Side-chain swaps in a nanobody against an Acinetobacter surface-adhesin E family protein

The target was a surface-adhesin E family protein from Acinetobacter: MKAFILTIGFITSNLCYAADWKLVAESTDDVRTYLDIETLNYHSNDNSVSVWSKVNNIKEQLDSGVVTEYKTLDYYFCSSRTSTTVKGIAYDKQGNILETSDSTIGPSNIVPGSVEDTVFNYVCKNPKFGINTQMLKDDLIEES

Starting nanobody, numbered sequentially rather than by an antibody scheme: EVQLVESGGGLVQAGGSLRLSCVASGITARYNKMAWYRQPPGNERDWVATIEYDGTDSADSVKGRFTVSRDNAKNTLYLQMNSLEPEDTATYYCWDKYFLIWGQGTLVTVSS

All structures and changes in binding were predicted computationally, and none was measured.

The first variant, p.Tyr31Pro + p.Ser58Ile + p.Tyr98Trp, was computed to be unfavorable against the starting design. In CDR1, proline gave up the tyrosine's packing against target Val31 and Ile58. In CDR3, tryptophan reached target Ile58 but left Thr72. Binder position 58 made little contact either way, and no single swap could be blamed.

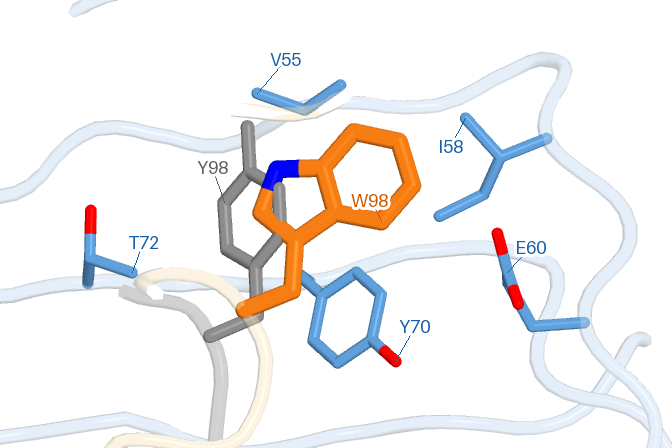
The p.Tyr98Trp swap, old side chain gray and new orange, with target Val55, Ile58, Tyr70 and Thr72 in blue. Only one of the repeated predictions is pictured each time, with dashes for its possible hydrogen bonds; some don't hold up in repeat predictions, and the text doesn't count them.

The combination p.Tyr31His + p.Gly55Ser + p.Lys97Thr was computed to be neutral and was not kept. CDR3 lost the salt bridges from Lys97 to target Asp74 and Glu116, while His31 and Ser55 only grazed the surface. New contacts, including a hydrogen bond from binder Glu52 to the target Val115 backbone, may have compensated.

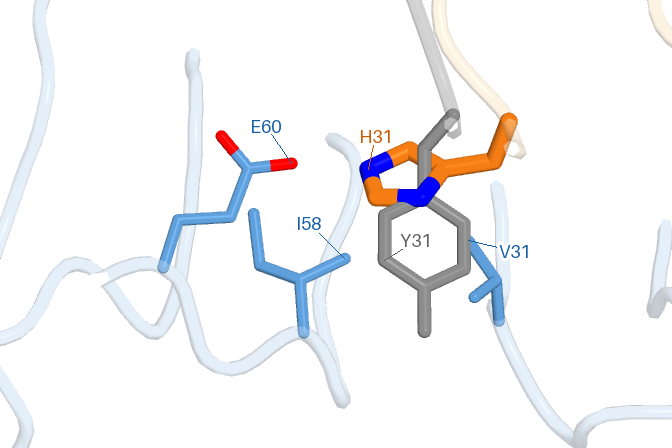
The p.Tyr31His swap beside target Val31, Ile58 and Glu60.

For p.Asn32Phe + p.Asp57Thr + p.Leu100Tyr, the computed effect was strongly unfavorable. No reliable complex emerged, leaving the cause unclear. Leu100 in CDR3 had rested against target Thr85, Lys87 and residues 101–103, where an aromatic ring may have fitted poorly.

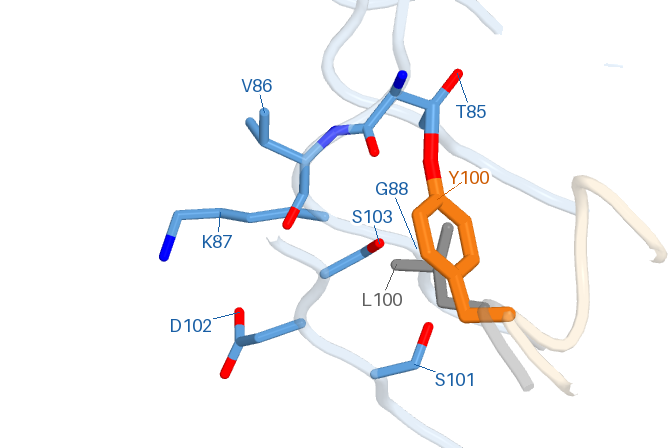
The p.Leu100Tyr swap with target Thr85, Lys87, Ser101 and Ser103.

Alone, p.Lys97Thr was computed to be unfavorable. Threonine still touched target Thr85 but could not pair with Asp74 and Glu116, suggesting that this acidic patch preferred a long, positive side chain. The two accompanying swaps had apparently offset that cost earlier.

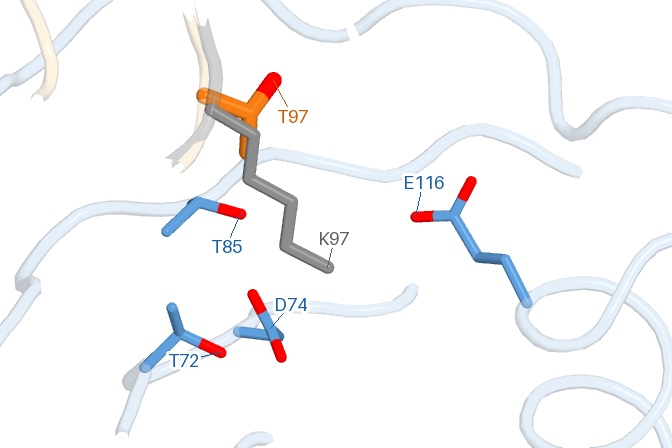
The p.Lys97Thr swap with target Thr72, Asp74, Thr85 and Glu116.

The CDR1 swap p.Lys33Asn was also computed to be unfavorable. Lysine had formed a salt bridge with target Glu116 and hydrogen bonds with Ser83 and Ser108. The shorter, uncharged asparagine kept none of these, which probably explained the decline.

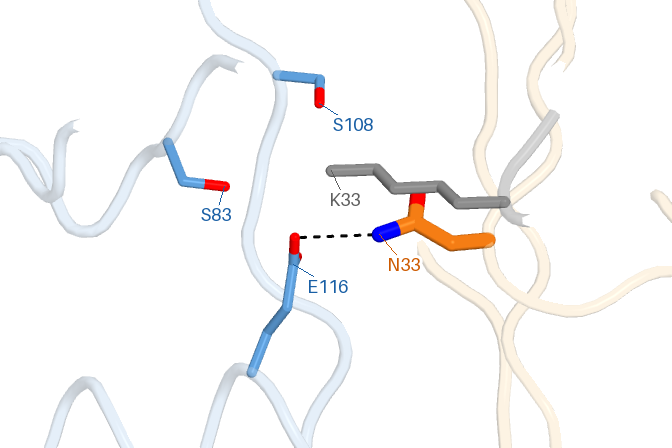
The p.Lys33Asn swap near target Ser83, Ser108 and Glu116.

Next, p.Thr28Arg + p.Tyr31Gln + p.Asp57Lys was computed to be highly unfavorable, and the nanobody could not be placed with confidence. The swaps removed a CDR1 ring that had met target Val31 and Ile58, and reversed a CDR2 charge beside target Asn109. Their separate effects remained unknown.

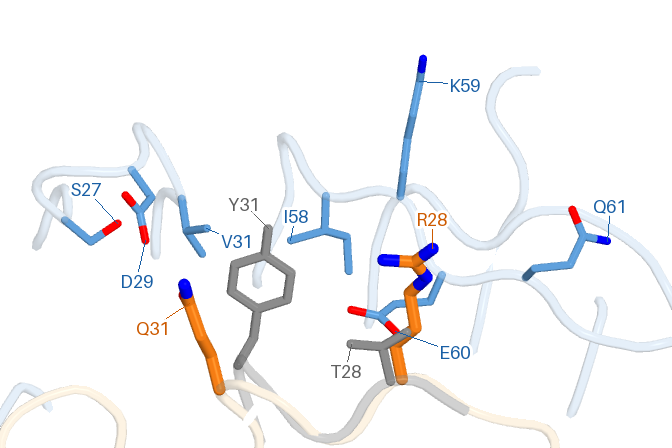
The p.Thr28Arg + p.Tyr31Gln swaps, overlaid on the earlier pose, near target Asp29, Val31, Ile58 and Glu60.

In CDR2, p.Gly55Phe was computed to be favorable and became the incumbent. Glycine had merely brushed target Val111, whereas the phenyl ring lay against Gly113 and Ser114, small loop residues that plausibly allowed close approach. Binder Glu52 also gained hydrogen bonds to target Ser114 and the Val115 backbone.

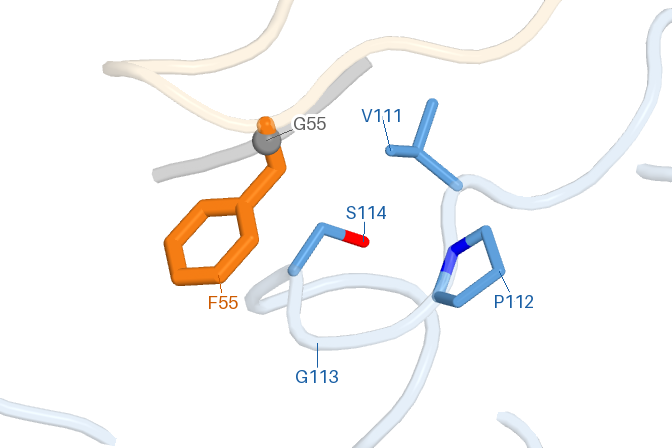
The p.Gly55Phe swap along target Val111, Pro112, Gly113 and Ser114.

On that background, p.Tyr31Phe + p.Glu52Lys + p.Phe99Leu was computed to be markedly unfavorable. No dependable binding mode was found. Lysine might have seemed suited to nearby target Glu116, but it could not accept the hydrogen bonds that Glu52 had made, one possible reason for the loss.

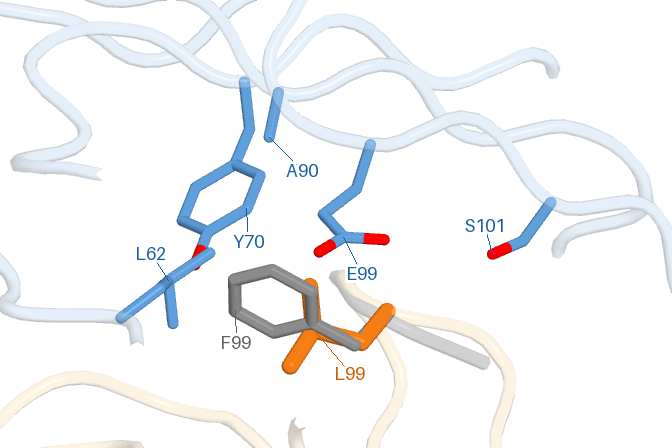
The p.Phe99Leu swap with target Leu62, Tyr70 and Ser101.

The related p.Tyr31His + p.Glu52Asp + p.Phe99Leu was computed to be favorable, and all three swaps were carried forward. Leu99 in CDR3 preserved packing against target Leu62 and Tyr70, while His31 made little contact. Asp52 lost the glutamate's hydrogen bonds but still touched target Ser114 and no longer sat close to Glu116, perhaps easing repulsion. Because both variants carried Leu99, the preceding loss more likely involved Lys52 or Phe31.

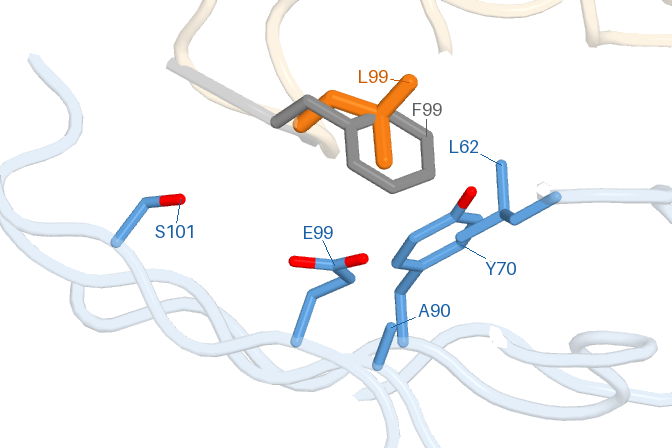
The p.Phe99Leu swap among target Leu62, Tyr70, Ala90 and Glu99.

Against the new incumbent, p.Tyr53Met + p.Ser58Tyr + p.Leu100Arg was computed to be strongly unfavorable. Met53 in CDR2 lost a hydrogen bond to target Ser27, and Tyr58 stayed peripheral. Arg100 hydrogen-bonded to target Ser101 and Ser103 but abandoned Thr85 and Lys87, while neighboring binder Leu99 lost its packing. A positive charge may have been poorly tolerated near target Lys87.

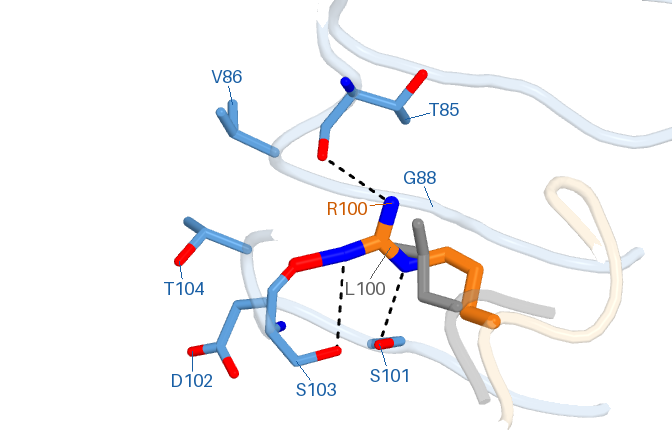
The p.Leu100Arg swap with target Thr85, Ser101 and Ser103.

With p.Arg30Lys, computed binding was essentially unchanged, so the incumbent stood. This CDR1 position went from no stable contact to a salt bridge with target Asp29, perhaps too exposed to water to add much.

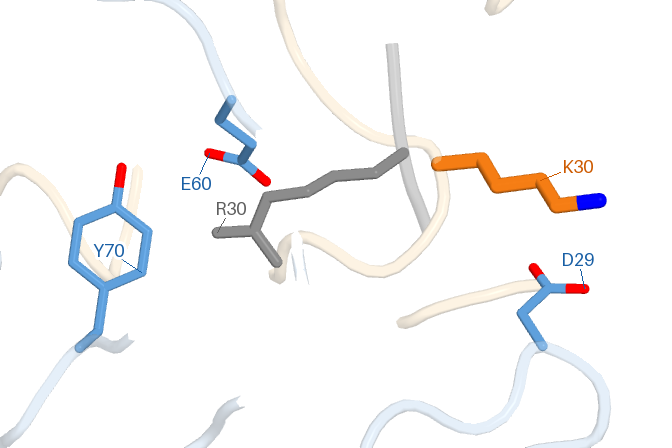
The p.Arg30Lys swap near target Asp29, Glu60 and Tyr70.

The variant p.Thr28Leu + p.Thr50Ser + p.Trp95Thr was computed to be favorable and replaced the incumbent. Direct contacts explained little: Leu28 in CDR1 had no lasting partner, Ser50 in CDR2 eased away from target Val111, and Thr95 in CDR3 met target Ile105 as tryptophan had. The benefit may have been indirect, since binder His31, Asn32 and Lys33 gained contacts with target Ile58, Glu60 and Ser108, respectively.

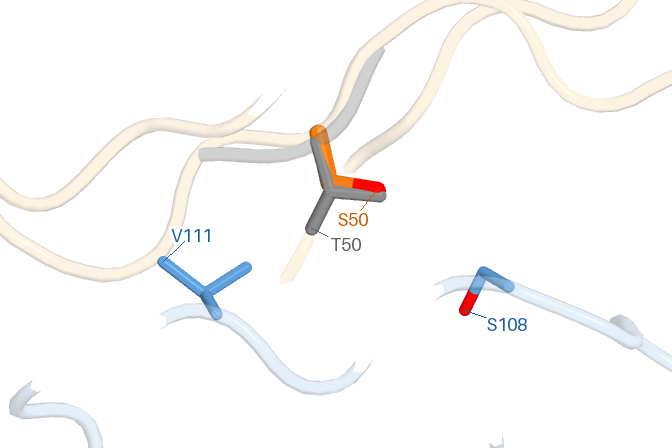
The p.Thr50Ser swap beside target Ser108 and Val111.

Introducing p.Phe55Ile + p.Asp57Glu + p.Leu99Arg made no appreciable computed difference, and the variant was set aside. Position 55 shifted from target Gly113 to Val111, and Glu57 kept the aspartate's packing. Arg99 lay against target Leu62 as well as Tyr70, possibly balancing two hydrogen bonds lost elsewhere.

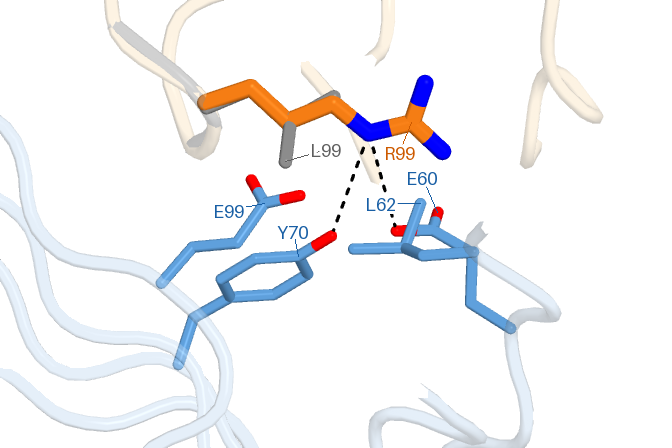
The p.Leu99Arg swap with target Glu60, Leu62, Tyr70 and Glu99.

The single swap p.Ser50His was computed to be highly unfavorable. Histidine made firmer contact with target Val111, but binder Lys33, Tyr37 and Asp52 lost interactions with target Ser108, Pro107 and Ser114, respectively. As serine and threonine had both been accommodated, the ring was probably too bulky.

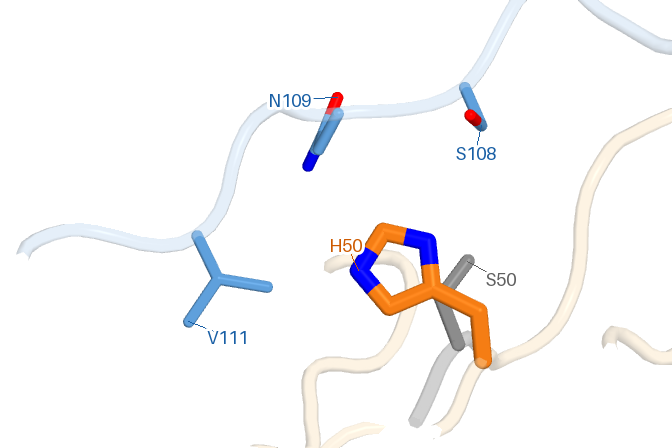
The p.Ser50His swap near target Ser108, Asn109 and Val111.

In CDR3, p.Tyr98Ile was computed to be unfavorable. Tyrosine had spanned target Val55, Tyr70 and Thr72, whereas isoleucine reached only Tyr70, and binder residues 31–33 lost contacts too. A flat ring apparently covered these strands better than a branched chain.

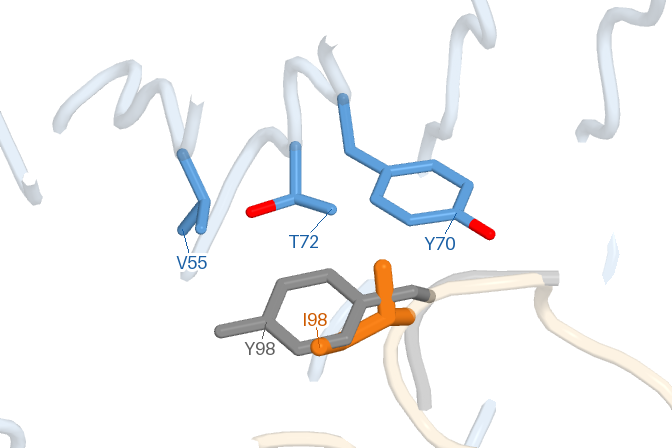
The p.Tyr98Ile swap with target Val55, Tyr70 and Thr72.

The best design overall carried p.Thr28Leu + p.Tyr31His + p.Thr50Ser + p.Glu52Asp + p.Gly55Phe + p.Trp95Thr + p.Phe99Leu. It had a confidently modelled interface and was computed to be far more favorable than the start: EVQLVESGGGLVQAGGSLRLSCVASGILARHNKMAWYRQPPGNERDWVASIDYDFTDSADSVKGRFTVSRDNAKNTLYLQMNSLEPEDTATYYCTDKYLLIWGQGTLVTVSS

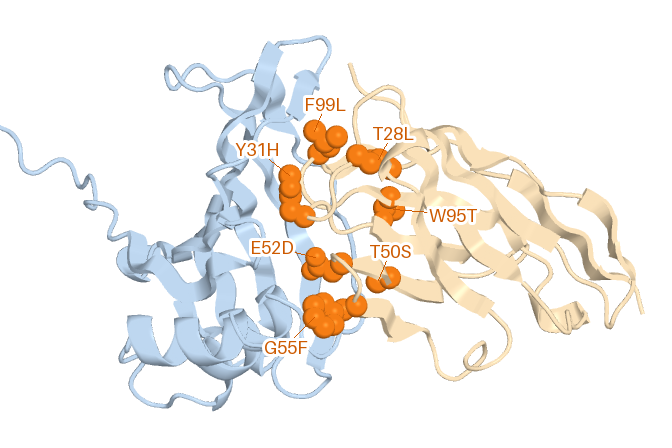
The final complex, target pale blue and binder pale orange, with changed side chains as orange spheres.

Taken together, the predictions favored lysines at binder positions 33 and 97, facing target Glu116 and, for Lys97, Asp74. They favored Tyr98 over the strands around target Tyr70, and a hydrophobic residue such as Phe55 against target loop 111–114. Combined swaps gave more tentative support to Leu100 beside target Thr85 and Lys87, a short acid at binder position 52, and small residues at 50 and 95. Framework Tyr37, Trp47 and Trp102 contacted target stretch 104–109 but were never varied. The predictions argued against bulk at binder position 50, removing either lysine or replacing Tyr98, and less certainly against lysine at 52 and arginine or tyrosine at 100.